User: The target sequence is: MRGRLATRDRLLSWGLNVPVNCLLCNAIPESANHLLTECVFSSEIWSRLFHHQIFTLPTLIDEIVLWCYSISGNSKLNTISMLLVHATVYFLWKERNARLHSSVAKTTDAIIKEIHLLIRAKLFGLDRSLLNQTRLATSSSSSSALSQQDSFLSNWFAYFQV

The starting minibinder is: DDEEDDERDDEEKKLIKLFKELIYLMLMAERAFGDDDPSDSEEYKEYEKPMKKLFDKSMDMIADYEEQMEKKEEEQ

Folding the sequences together gives this model.
Amino acid sequence: MRGRLATRDRLLSWGLNVPVNCLLCNAIPESANHLLTECVFSSEIWSRLFHHQIFTLPTLIDEIVLWCYSISGNSKLNTISMLLVHATVYFLWKERNARLHSSVAKTTDAIIKEIHLLIRAKLFGLDRSLLNQTRLATSSSSSSALSQQDSFLSNWFAYFQV
Amino acid sequence: DDEEDDERDDEEKKLIKLFKELIYLMLMAERAFGDDDPSDSEEYKEYEKPMKKLFDKSMDMIADYEEQMEKKEEEQ
């Protein structure tokens, strides 16, 4: 990767040839941590997605990944949080790139709605897979603890939907 | 020096490492869009497909981790 390392050299050149300020908030210079967590646009999305009082979201992107495993003893809640964190990073990246290449910009409301739609569809699939496993064990299963209250979608509506 | 000293097992540590690597790749791919002609939408589209594929893979891996943990609890 000696001569023209396209990724690094292009990244440095790109930073010099495009607006210096963050494309999402237009207030301060763009950086990885600013784009994803510190920017006022990004920060609004994070706080609205993790609005429930049980969440104490870290401010550094590297810490968020560890935090997802420590939210609670509820593995479904931890899994939803990991899916949501990754989806939020992806949609922030996508919106920032879309603003670079078009004049149309989505609001935080629109992005949150897109994230909710994606996550709910994924959780529906997980619940159907979980239901199939429960059906195979129906002949001798204890029914009360494995009921609908312990589903991915029920946890989603309890902690993430407003 | 025992890895079982961790409350989380080695599979959880692998997911954390993968998640950080996927975020890093997303950030590096984002900056690679900044070549000589940012108005070239074809370069943007070429990056969007690999990034979507990477994102979909990460979502599937997170879901597979949860199913594997439930399966181990039932076998135990």

Where do they meet?

Reply: The target is a reverse transcriptase zinc-binding domain-containing protein from Coluteocarpeae, possibly just one domain of it. The binder's two helices, joined by a loop, lie across a helical surface that includes target Y69, H86, Y90 and W93. Every structure and binding effect here is computed, with nothing measured in a lab.

User: What do G34M and D35Y do? Neither loop residue has a steady target contact.

Reply: Predicted affinity holds level, so the starting design remains the reference, the best so far. M34 reaches target V18 and the pose shifts, but Y35 finds no partner.

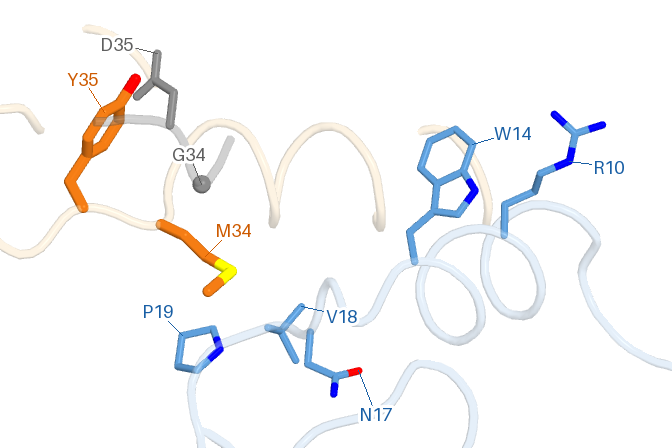
G34M and D35Y near target W14, N17 and V18, with old side chains gray, new ones orange and target residues blue. These views use one predicted model apiece and draw its polar contacts as dashes; only those that persist from model to model count as bonds in the text.

User: And R31Q with F55R? R31 in helix 1 grazes target S31, while F55 in helix 2 packs against target H86, A87, Y90 and L118.

Reply: Predicted affinity falls, and the pair is dropped. No reliable pose emerges. Putting a charge into that largely nonpolar patch is the likely cause, though R31Q may contribute.

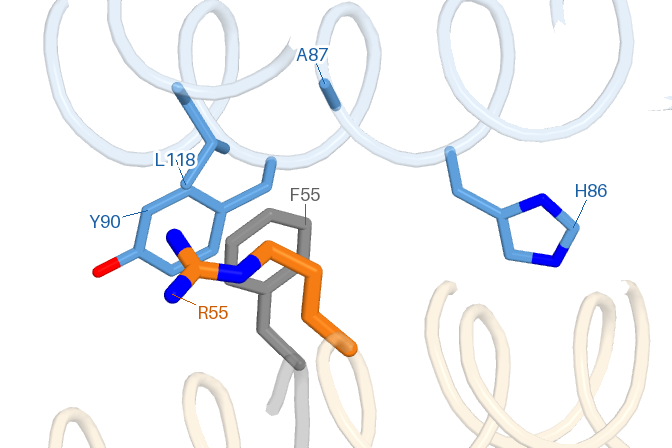
F55R with target H86, A87, Y90 and L118.

User: What about F55L there, with R8E and M61A, where neither old residue holds the target?

Reply: The reference stays, as predicted affinity barely moves. L55 keeps target H86, A87 and Y90 but loses L118, which binder M59 picks up. A smaller hydrophobic side chain seems tolerable.

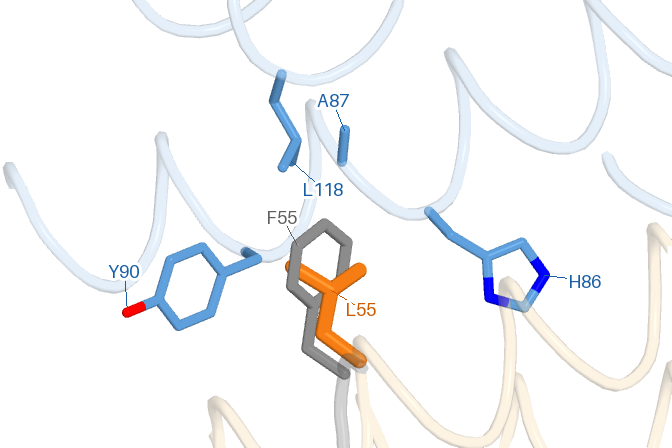
F55L beside target H86, A87, Y90 and L118.

User: How do E12K and E67I fare? E12 in helix 1 rests on target Y69, and E67 in helix 2 hydrogen-bonds to target S129.

Reply: Predicted affinity rises, making this the reference. K12 still lies on Y69, and I67 meets target L126. That nonpolar contact may help, but so may the charge reversal at 12.

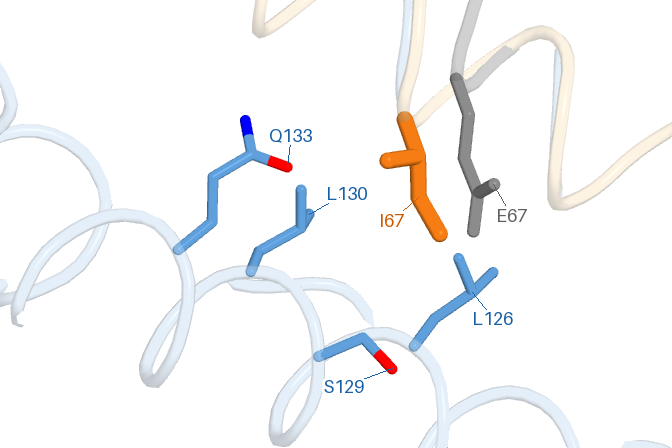
E67I near target L126, S129 and L130.

User: Next are L15A and E48K. L15 sits against target Y69, and E48 against target K94.

Reply: This pair lowers predicted affinity and is set aside. A15 still touches Y69, but binder I16 loses it, and K48 has no lasting contact. Thinner packing or repulsion from K94 could be responsible.

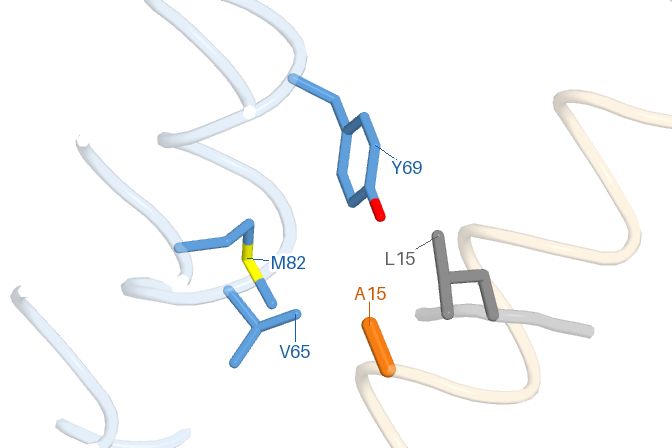
L15A with target V65, Y69 and M82.

User: What of L22Q and I62F? L22 has no steady partner, while I62 nestles among target M82, L83 and H86.

Reply: Predicted affinity drops, so neither is kept. F62 retains only M82, and Q22 merely brushes H86. The ring may fit poorly, although losing a leucine could also unsettle helix 1.

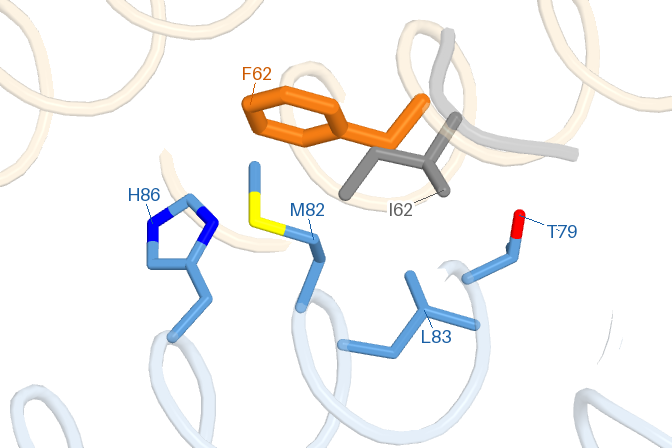
I62F among target M82, L83 and H86.

User: Take M51V, S58G and E66G, all in helix 2. M51 contacts target W93, S58 hydrogen-bonds to target H86, and E66 bonds to target T79 and touches F152.

Reply: Predicted affinity goes up, and all three enter the reference. V51 contacts target Y90 as well as W93, while the glycines give up both hydrogen bonds. Smaller side chains may let the helix settle differently: binder Y65 gains target M82, and binder E70 bonds to target S75.

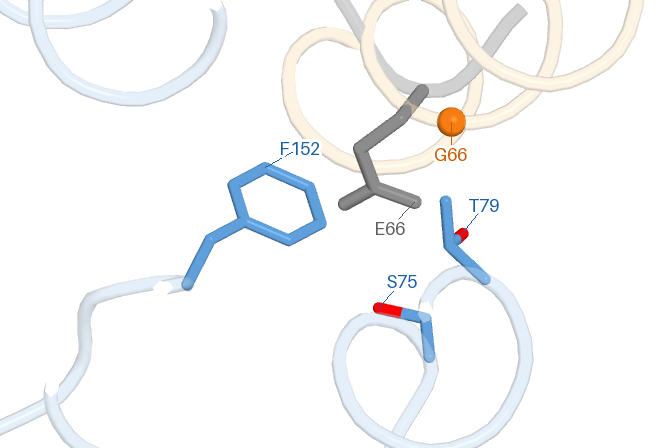
E66G near target S75, T79 and F152.

User: And L15I, D40P and Y44E? L15 touches target Y69, loop residue D40 skims target H101, and Y44 leans on that histidine.

Reply: Predicted affinity is about the same, leaving the reference in place. I15 keeps Y69, P40 loses contact, and E44 hydrogen-bonds to H101, apparently an adequate substitute for the ring.

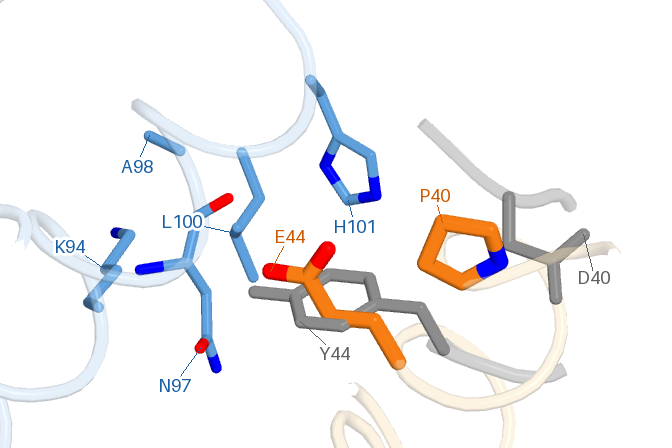
Y44E and D40P near target N97, L100 and H101.

User: What about M28E and Y47T? The old residues only graze target L11 and W93, respectively.

Reply: They leave predicted affinity flat and are not adopted. E28 bonds to the backbone of target R4, and T47 loses contact. Both positions look peripheral.

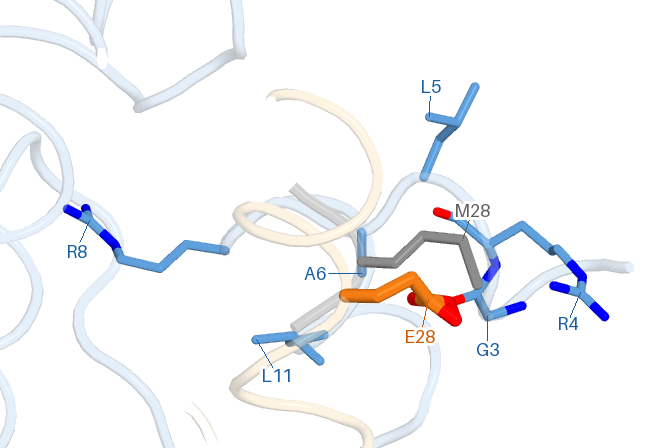
M28E near target R4 and L11.

User: Now D40S, F55L and I67E. D40 skims target H101, F55 fills its usual patch, and I67 lies on target L126 and L130.

Reply: There is no clear shift in predicted affinity, so the reference stands. L55 keeps only target H86 and Y90, while E67 regains target S129 and touches L130. Since restoring glutamate costs nothing evident here, I67 alone may not explain the earlier rise.

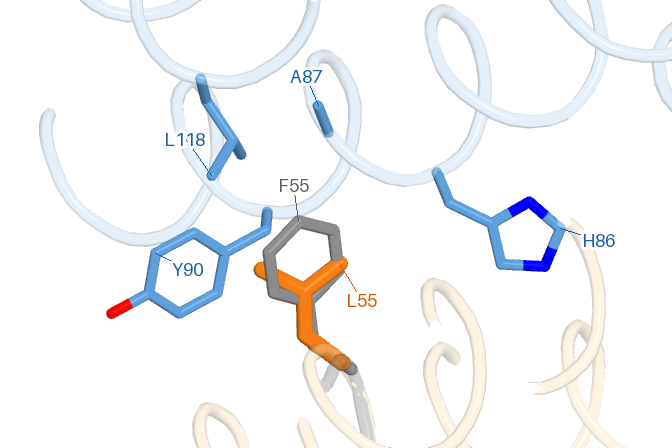
F55L against target H86, A87, Y90 and L118.

User: How about E30M and F33Q, at the end of helix 1? E30 forms a salt bridge with target R96, and F33 has no steady partner.

Reply: Up goes predicted affinity, and this design becomes the reference. M30 packs against target L35, W93 and R96. Q33 hydrogen-bonds to target R96 and N97 and touches L100. Together they plausibly outweigh the salt bridge, adding nonpolar packing while still giving R96 a polar partner.

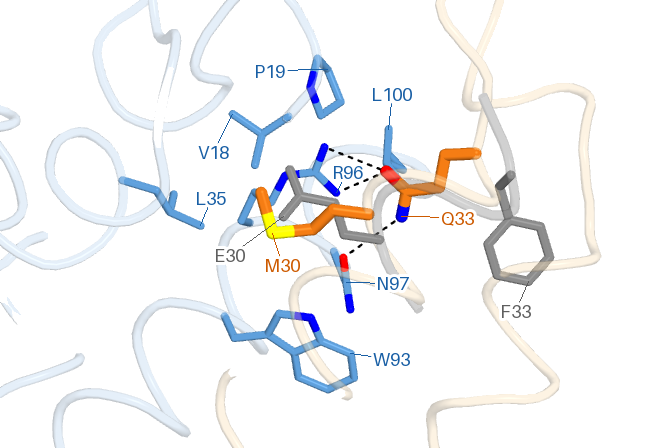
E30M and F33Q with target L35, W93, R96, N97 and L100.

User: And R31E with D36E? Neither old residue holds the target in this reference.

Reply: Predicted affinity is essentially unchanged, and the pair is left out. E31 makes a salt bridge with target R10 and contacts L11 and L16 through V18. Binder Q33 loses target N97 and binder A29 loses target W93, perhaps cancelling the gain.

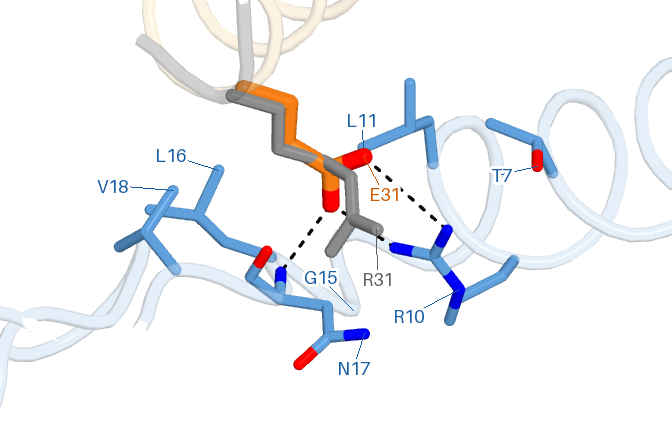
R31E near target R10, L11, N17 and V18.

User: What if D36E comes with I23L? I23 lightly touches target I61, V65 and V89.

Reply: Again predicted affinity holds, as does the reference. L23 settles on I61, and E36 stays unengaged. Either hydrophobic shape seems to serve at 23.

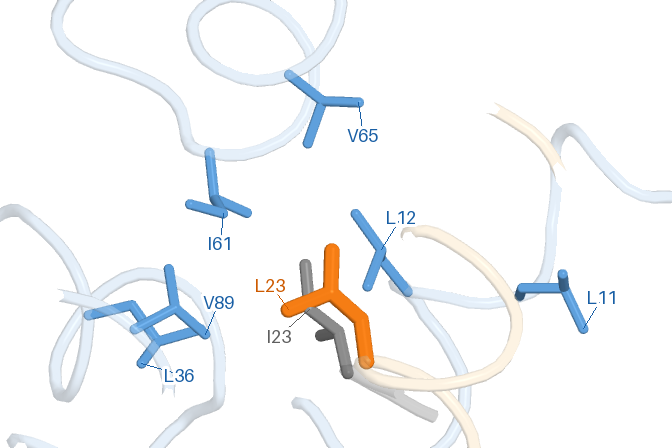
I23L with target I61, V65 and V89.

User: Consider L18S and F19Q in helix 1. L18 brushes target H86, and F19 packs against target V65, V85, H86 and V89.

Reply: Predicted affinity declines, and both are discarded. S18 loses contact. Q19 keeps V65 and bonds to target Y69 but abandons the rest. An amide probably cannot replace the ring in this valine-rich pocket, though L18S may share the cost.

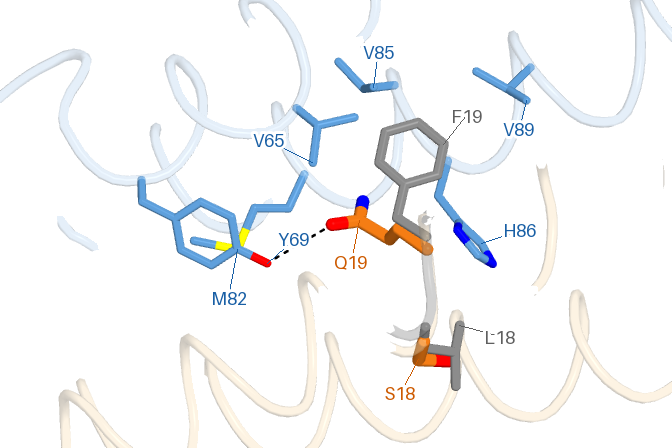
F19Q and L18S near target V65, Y69, V85, H86 and V89.

User: What do L15V and E73K do? L15 rests on target Y69, and E73 hydrogen-bonds to target S75.

Reply: With predicted affinity steady, the reference is retained. V15 only grazes target Y69 and M82, but other helix 1 residues gain contacts, possibly compensating. K73 preserves the bond to S75.

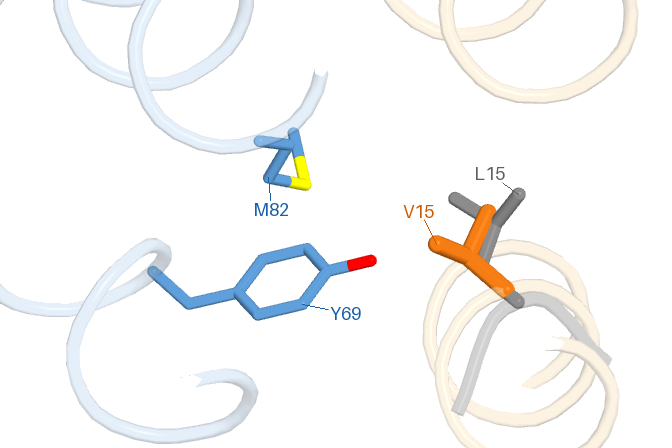
L15V beside target Y69 and M82.

User: And M26E with S39H? M26 lies against target V89, Y90 and W93, while S39 in the loop has no steady contact.

Reply: The result is a fall in predicted affinity, so neither carries forward. E26 loses Y90, binder F19 loses target V89, and H39 finds no partner. A carboxylate likely sits poorly on this hydrophobic surface.

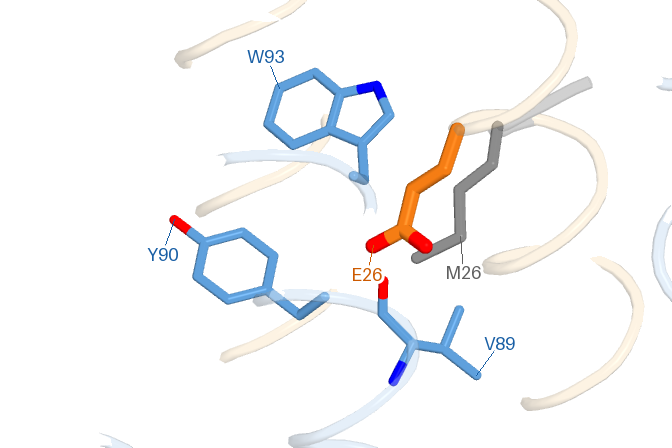
M26E with target V89, Y90 and W93.

User: Which design is best overall?

Reply: The one combining E12K, E67I, M51V, S58G, E66G, E30M and F33Q. Its predicted affinity is far above the start's, and its modelled interface is confident.

Its sequence is: DDEEDDERDDEKKKLIKLFKELIYLMLMAMRAQGDDDPSDSEEYKEYEKPVKKLFDKGMDMIADYGIQMEKKEEEQ

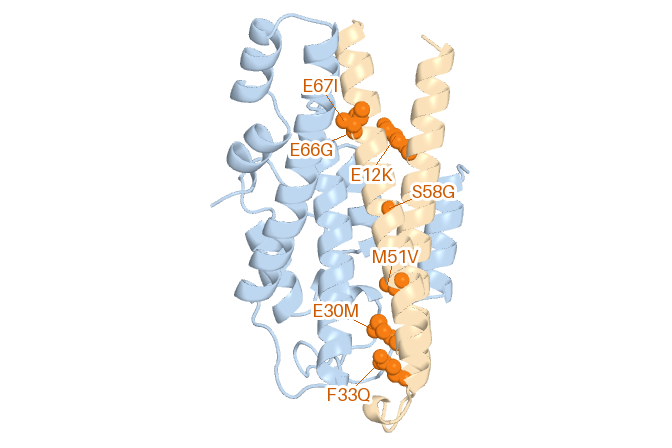
The final complex, with the target pale blue, the binder pale orange and side chains that differ from the start as orange spheres.

User: So what does this target want?

Reply: The predictions favor a hydrophobic core, though grouped changes leave individual credit uncertain. Binder F19 fills the pocket at target V65, V85 and V89, while binder M26, M30 and V51 gather around target W93. Position 55 suits phenylalanine or leucine against target H86 and Y90, and 62 suits isoleucine against target M82 and L83. Position 15 accepts leucine, isoleucine or valine beside target Y69.

Polar partners belong at the rim: binder Q33 with target R96 and N97, binder D60 with target K122, and binder E70 with target S75 and K76. Glycine is accommodated at 58 and 66.

The predictions argue against charged or polar side chains at 19, 26 and 55, and more tentatively against phenylalanine at 62 or alanine at 15 paired with lysine at 48. Loop changes and extra peripheral contacts bring no evident gain.